# A nanobody against Mesorhizobium LuxR

A tryptophan on a short strand marks this site on the regulatory protein LuxR from Mesorhizobium. Two lysines precede it, and the surrounding helices mix hydrophobic and polar side chains. All structures and binding outcomes here are computed, not measured.

Target sequence: MSTVVVADPRGVYLAGLEWVLQKAGHDVVAQCRRPVDVLAHVERHQPDMVIVGVDLADQQTSGLSSRLKAGNSALGIIFIVQPTGRLDVREIQTLDVDGLFLDGISHRFLIECVNAVAAGKKWIDNKIVQQLLMPGSQPQPMSRLTGRETEIADLVSRGLRNKTIAQRLHLSEGTVKMHLHHVYEKLHLGGRAELAWMTHGKAAERPGMGRTGLL

Starting nanobody: QVQLVETGGGLVQPGGSLRLSCTASGFTSGSSIMNWVRQAPGKGLEWLSGINDDSGTTYYADSVKGRFTISRDNAKNTLYLQMNSLQPDDTAVYFCAKFVIDGPTSPYGAIFEDYWGQGTQVTVSS

Predicted starting complex, target first:
Amino acid sequence: MSTVVVADPRGVYLAGLEWVLQKAGHDVVAQCRRPVDVLAHVERHQPDMVIVGVDLADQQTSGLSSRLKAGNSALGIIFIVQPTGRLDVREIQTLDVDGLFLDGISHRFLIECVNAVAAGKKWIDNKIVQQLLMPGSQPQPMSRLTGRETEIADLVSRGLRNKTIAQRLHLSEGTVKMHLHHVYEKLHLGGRAELAWMTHGKAAERPGMGRTGLL
Amino acid sequence: QVQLVETGGGLVQPGGSLRLSCTASGFTSGSSIMNWVRQAPGKGLEWLSGINDDSGTTYYADSVKGRFTISRDNAKNTLYLQMNSLQPDDTAVYFCAKFVIDGPTSPYGAIFEDYWGQGTQVTVSS
């Protein structure tokens, strides 16, 4: 159980995040819409952890992690980095944070980060790892899939089994498996659980969508 | 256990040069990047340069590109930063840092560790 302050400009995303955190046994003690207001909320509520959606190009949030740590060095800090801003992944290495999460992934993948940080570990999103180790590579989610692959990946993300997908699309189960193999290969995934988690990030803007996705 | 020790800092006049050294000891497994980072008085950390331990690929911040050169001697387990055309605003404590990513524990993320030296002071003044 950790006490958590969450900050993100998207109110629906905050509500989904709060729901997921509370289901995982964490207590969201405050929400705010502006990352610049986080300092006041942390001072007031003295949480164990803060989760902040940031745009690293935004000068108003420059040095936010250092200022937070100066107030409490034991504070767990997780940044959710937005993919639409200019991302210089090399500068991410100088952030004084405990978790780095690239926006566009389901709230449930965030629980893995939260649990690692609560255990005193540091956690980083695999898409950010790829950018750090091989600059110029971009995360290539659903946009590189064929139309059929995208259709099948979407049905997997909704929890449909291969047999049901085959029936719905008038394909053999073997054909569905072949398409999924190509999806996993193209997206560098190990299986359907990972695919479901990846595509939920694209759906994270909808209320309540953070409660699905069995591993 | 990983230890990083910086040497080679000191006082230099504007336009001068220095070469910093970082000797690493200890073993890490996983992918890693060795970095030079500085902190000017009253300011936050500024990433300067990095080198990928596996590929040897080098990276530079725009603010130091063309003036600073990162290199590595694997036989001596030593990272270098050659700094040329130094100016007073290059005055800072310079840190060697190693960013290590253990293999993924899941398809979504990995545990990482960072190791920092104690820093070496560089002062550029007339």

Numbering is sequential along each chain and follows no antibody scheme. In the starting model, the binder's CDR3 pairs with the backbone of target Lys122, Ile124 and Asn126, alongside the tryptophan, Trp123. CDR1 and CDR2 meet target Leu133, while the framework covers target Arg90 and Thr94. Each variant is one swap in the incumbent, the best design so far.

## CDR3 along the target strand

I111Y replaces a binder isoleucine that rests against target Lys121. Predicted affinity improves greatly over the starting design, and this variant becomes the incumbent. Tyr111 touches both Lys121 and Trp123, suggesting that a ring covers this surface better. The pose also shifts, adding a hydrogen bond from binder Thr105 to Trp123 and contact between binder Phe112 and target Asp98.

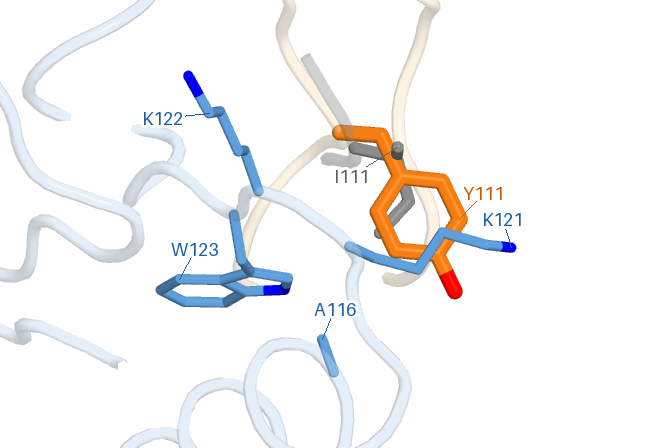
I111Y, with the old side chain in gray, the new one in orange, and target Lys121, Lys122 and Trp123 in blue. These views use one predicted model apiece and draw its polar contacts as dashes; a bond that most other predictions lack is treated as absent in the text.

D114T removes the binder aspartate that forms a salt bridge with target Lys122. In this variant, modelled recognition of the target is about equal to the incumbent's, and the swap is not kept. Thr114 only grazes target Gln93, so the salt bridge seems to add little.

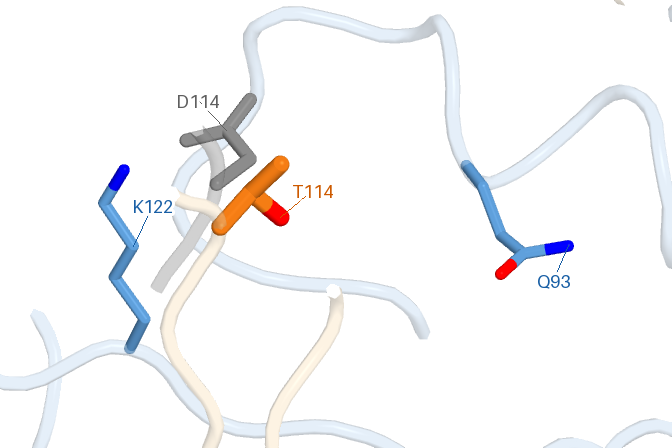
D114T beside target Gln93 and Lys122.

G109K puts lysine in place of a binder glycine that skims the target from Trp123 to Asn126. Swap it in and the nanobody ends up a far weaker predicted binder. No reliable pose emerges, but a long side chain plausibly lacks room so close to the strand.

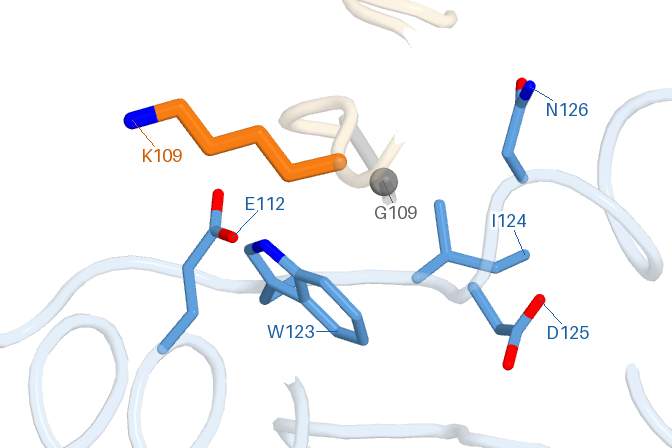
G109K laid onto the earlier pose, with target Glu112 and Trp123 through Asn126.

F112Y adds a hydroxyl to binder Phe112, which lies against target Asp98, Lys122, Trp123 and Ile124 and pairs with the Lys122 backbone. The swap weakens predicted binding. Tyr112 keeps the pairing and hydrogen-bonds to the backbone of target Val97, but loses Asp98. The new bond may not repay the cost of taking a hydroxyl out of water.

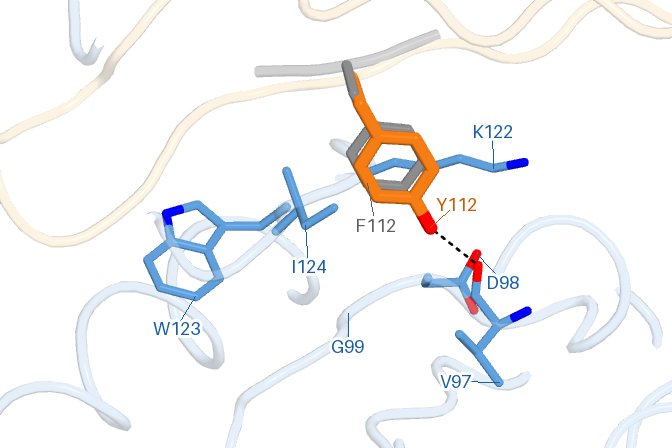
F112Y near target Val97, Asp98 and Ile124, with the old binder laid onto the new pose.

P107S changes a binder proline in only light contact with target Asn126. The short version: likely no change in computed binding, so the incumbent stays. The pose moves, yet Ser107 brushes Asn126 just as lightly, which suggests that proline's rigidity is dispensable here.

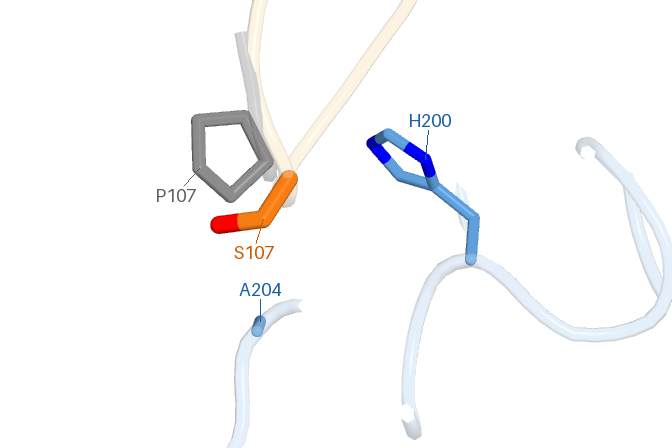
P107S with target His200 and Ala204, the old binder overlaid on the new pose.

## The hydrophobic surface around target Ile124

F99Y alters the binder ring that sits against target Gln93, Ile124 and Leu132. Predicted affinity is diminished versus the incumbent. Tyr99 still meets Ile124 and Leu132 but no longer Gln93, and its hydroxyl is probably a poor match for these mostly nonpolar surroundings.

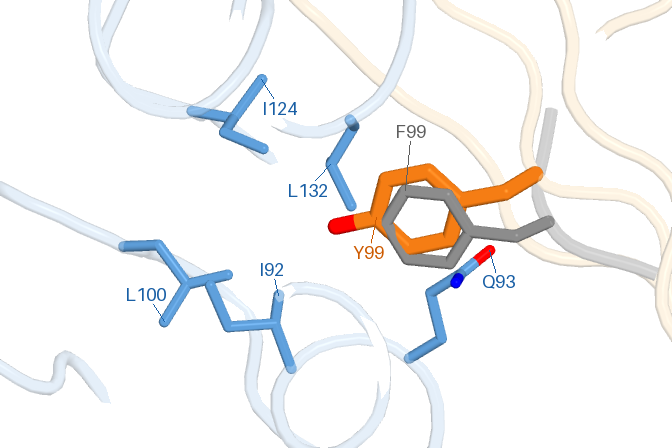
F99Y among target Gln93, Ile124 and Leu132.

I101A shortens the binder side chain touching target Val129. Modelled recognition in this variant is poorer than in the incumbent. Ala101 still reaches Val129, but the binder shifts and its Thr105 loses the hydrogen bond to target Trp123. Isoleucine's bulk may help hold the loop in position.

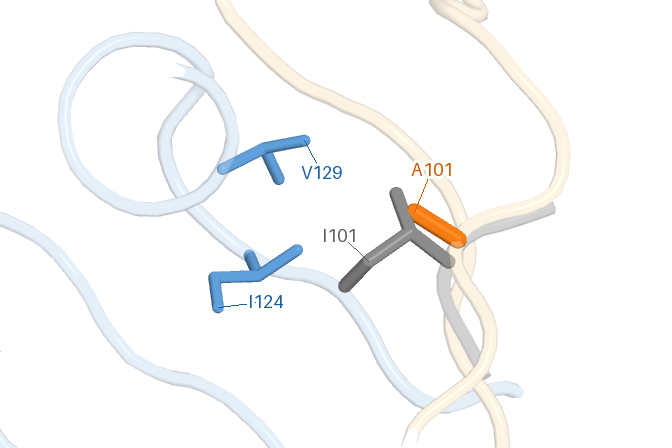
I101A next to target Ile124 and Val129.

F112M trades the binder ring lying on target Asp98 and Lys122 through Ile124 for a flexible chain. With this swap, the nanobody is expected to bind far more weakly. Met112 keeps the backbone pairing and strand contacts but not Asp98, and in the shifted pose binder Asn35 packs against target Gln93. Hydrophobicity alone seems insufficient without the flat, rigid ring.

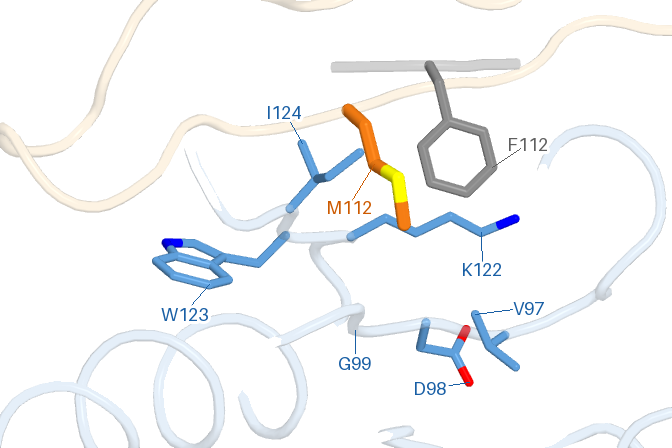
F112M with target Asp98, Lys122, Trp123 and Ile124.

## Around target Trp123

Y111G strips away the binder side chain that covers target Lys121 and Trp123. This greatly weakens predicted binding. Gly111 hardly reaches target Lys122 and Trp123. As the pose moves, binder Phe99 picks up target Ile92, but binder Thr105 loses its hydrogen bonds to target Glu112 and Trp123. Lost packing and a floppier backbone probably both contribute.

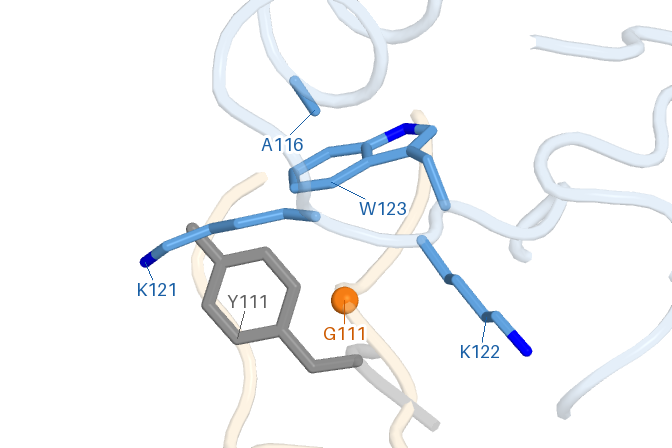
Y111G facing target Lys121, Lys122 and Trp123.

A110E puts a charge on binder Ala110, whose backbone pairs with target Ile124. In short, the prediction is worse binding. The pairing survives, but the pose shifts and binder Thr105 again loses both hydrogen bonds. A longer, charged side chain may be hard to fit without moving the loop.

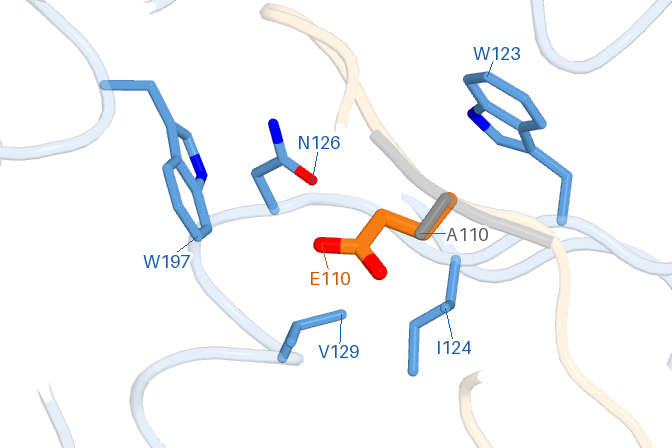
A110E near target Trp123, Ile124 and Val129, with the old binder laid onto the new pose.

Y111R exchanges the binder tyrosine on target Lys121 and Trp123 for arginine. Computed affinity falls far below the incumbent's. Arg111 still lies on Trp123, but its positive charge sits close to Lys121, which likely repels it. The pose changes here too, and the same Thr105 bonds disappear.

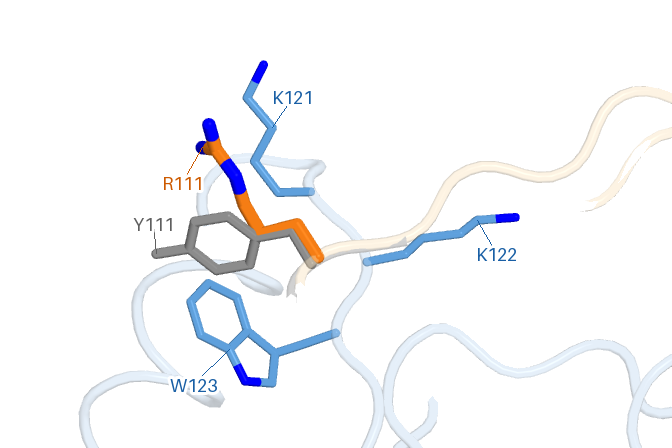
Y111R by target Lys121 and Trp123, the old binder overlaid on the new pose.

Y108Q replaces a binder tyrosine that touches target Phe109 and pairs with the backbone of target Asn126. Predicted recognition roughly equals that of the incumbent, which stays. In a shifted pose, Gln108 keeps both interactions and also meets target Trp123. The backbone bond may matter more than the ring.

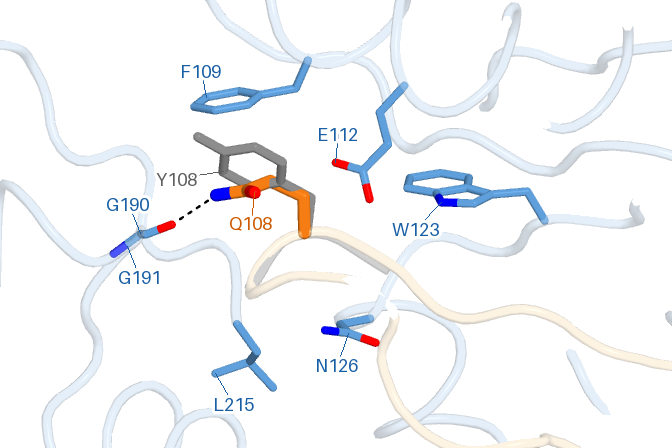
Y108Q with target Phe109, Trp123 and Asn126, the old binder laid onto the new pose.

## CDR2 at target Leu133

N52I replaces the binder asparagine that hydrogen-bonds to the backbone of target Leu133. Swap it in and the nanobody ends up a stronger predicted binder, making I111Y/N52I the incumbent. Ile52 packs against Leu133, and the pose adjusts so that binder Trp116 meets target Thr94 while binder Ser31 leaves Leu133. Nonpolar contact with the leucine appears to be worth more than the hydrogen bond, though the new framework contact may also help.

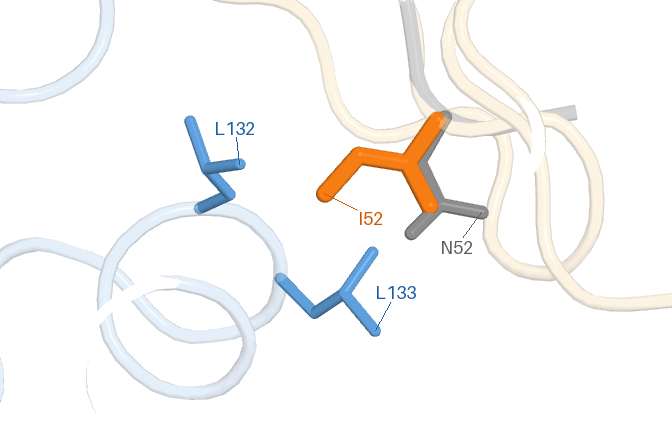
N52I beside target Leu132 and Leu133, the old binder overlaid on the new pose.

## CDR3 between target Glu112 and Asp98

S106N enlarges the binder serine that hydrogen-bonds to target Glu112. The swap weakens modelled binding relative to the new incumbent. Asn106 keeps that bond and adds one from its backbone to target Asn126, so local contacts do not explain the result. Farther away, binder Trp116 leaves target Thr94 and binder Ser31 returns to target Leu133.

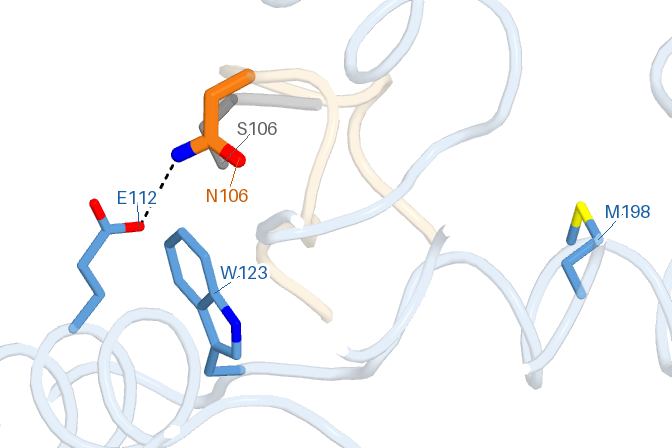
S106N with target Glu112 and Trp123.

G109Y places a ring at the binder glycine that lightly touches target Glu112 and Trp123 through Asn126. The short version: much worse predicted binding. Tyr109 lies on Trp123, but the binder shifts, its Ser106 losing the bond to target Glu112 as its Ser31 regains target Leu133. As with lysine, crowding is the likely cause.

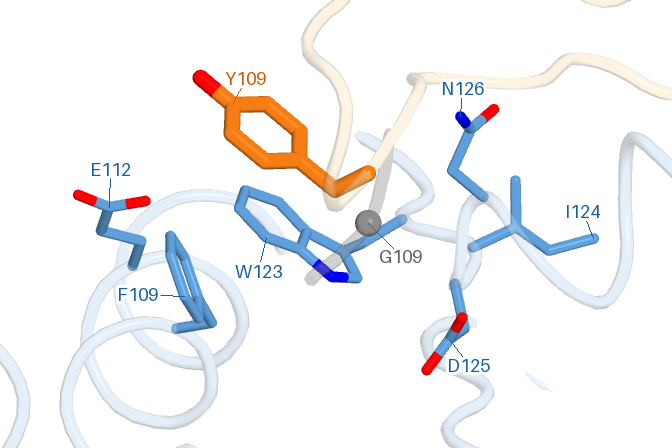
G109Y among target Phe109, Glu112, Trp123 and Asn126.

F112E substitutes an acid for the binder ring that contacts target Asp98 and Lys122 through Ile124. Predicted affinity drops sharply versus the incumbent. The variant has no dependable pose to inspect. Loss of the ring fits the methionine result, and a negative charge near Asp98 could add to the penalty.

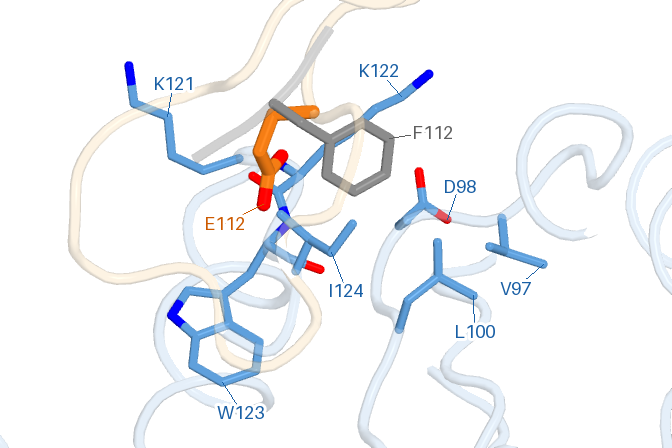
F112E laid onto the earlier pose, with target Asp98, Lys122, Trp123 and Ile124.

## The CDR2 loop

D53E lengthens a binder aspartate that has no consistent contact with the target. Computed recognition is about the same as the incumbent's, and the swap is not carried forward. Glu53 finds no steady partner either, as might be expected of a conservative change off the interface.

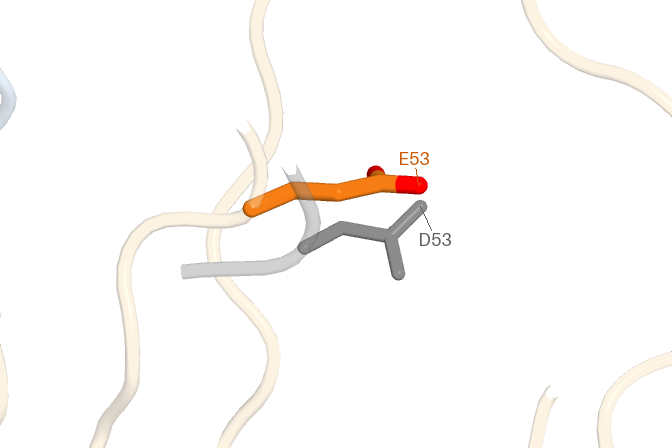
D53E, with no target residue close enough to draw.

## What the target wants from a binder

The best design overall is I111Y/N52I. It is predicted to bind far better than the start, with moderate confidence in the modelled interface.

Final nanobody: QVQLVETGGGLVQPGGSLRLSCTASGFTSGSSIMNWVRQAPGKGLEWLSGIIDDSGTTYYADSVKGRFTISRDNAKNTLYLQMNSLQPDDTAVYFCAKFVIDGPTSPYGAYFEDYWGQGTQVTVSS

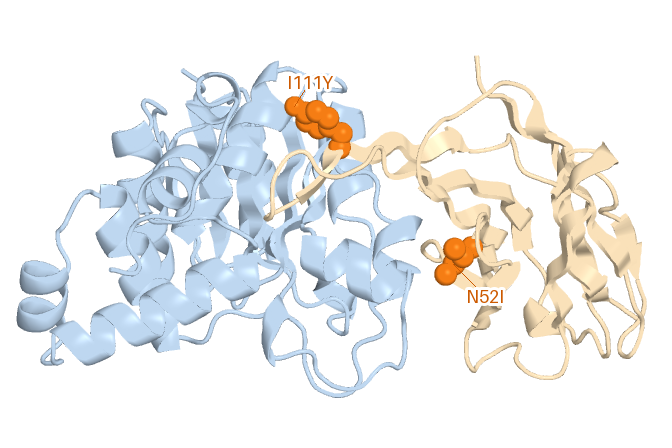
The final complex, with the target in pale blue, the binder in pale orange and the I111Y/N52I side chains as orange spheres.

The predictions favor a CDR3 whose backbone at positions 108, 110 and 112 pairs with target Asn126, Ile124 and Lys122. Among the residues tried, they prefer tyrosine at binder position 111, across target Lys121 and Trp123, and phenylalanine at 112. Nearby binder residues do best small: Ser106, Ala110 and especially Gly109. Toward the helices, they favor nonpolar bulk, with binder Phe99 on target Gln93 and Ile124, Ile101 on target Val129, and Ile52 on target Leu133.

The predicted liabilities in the binder are large side chains at 109, glycine or positive charge at 111, and loss of the ring at 112. Smaller penalties come from hydroxyls on the rings at 99 and 112, glutamate at 110, asparagine at 106 and trimming 101. Binder positions 53, 107, 108 and 114 each tolerate the one swap tried, without a predicted gain.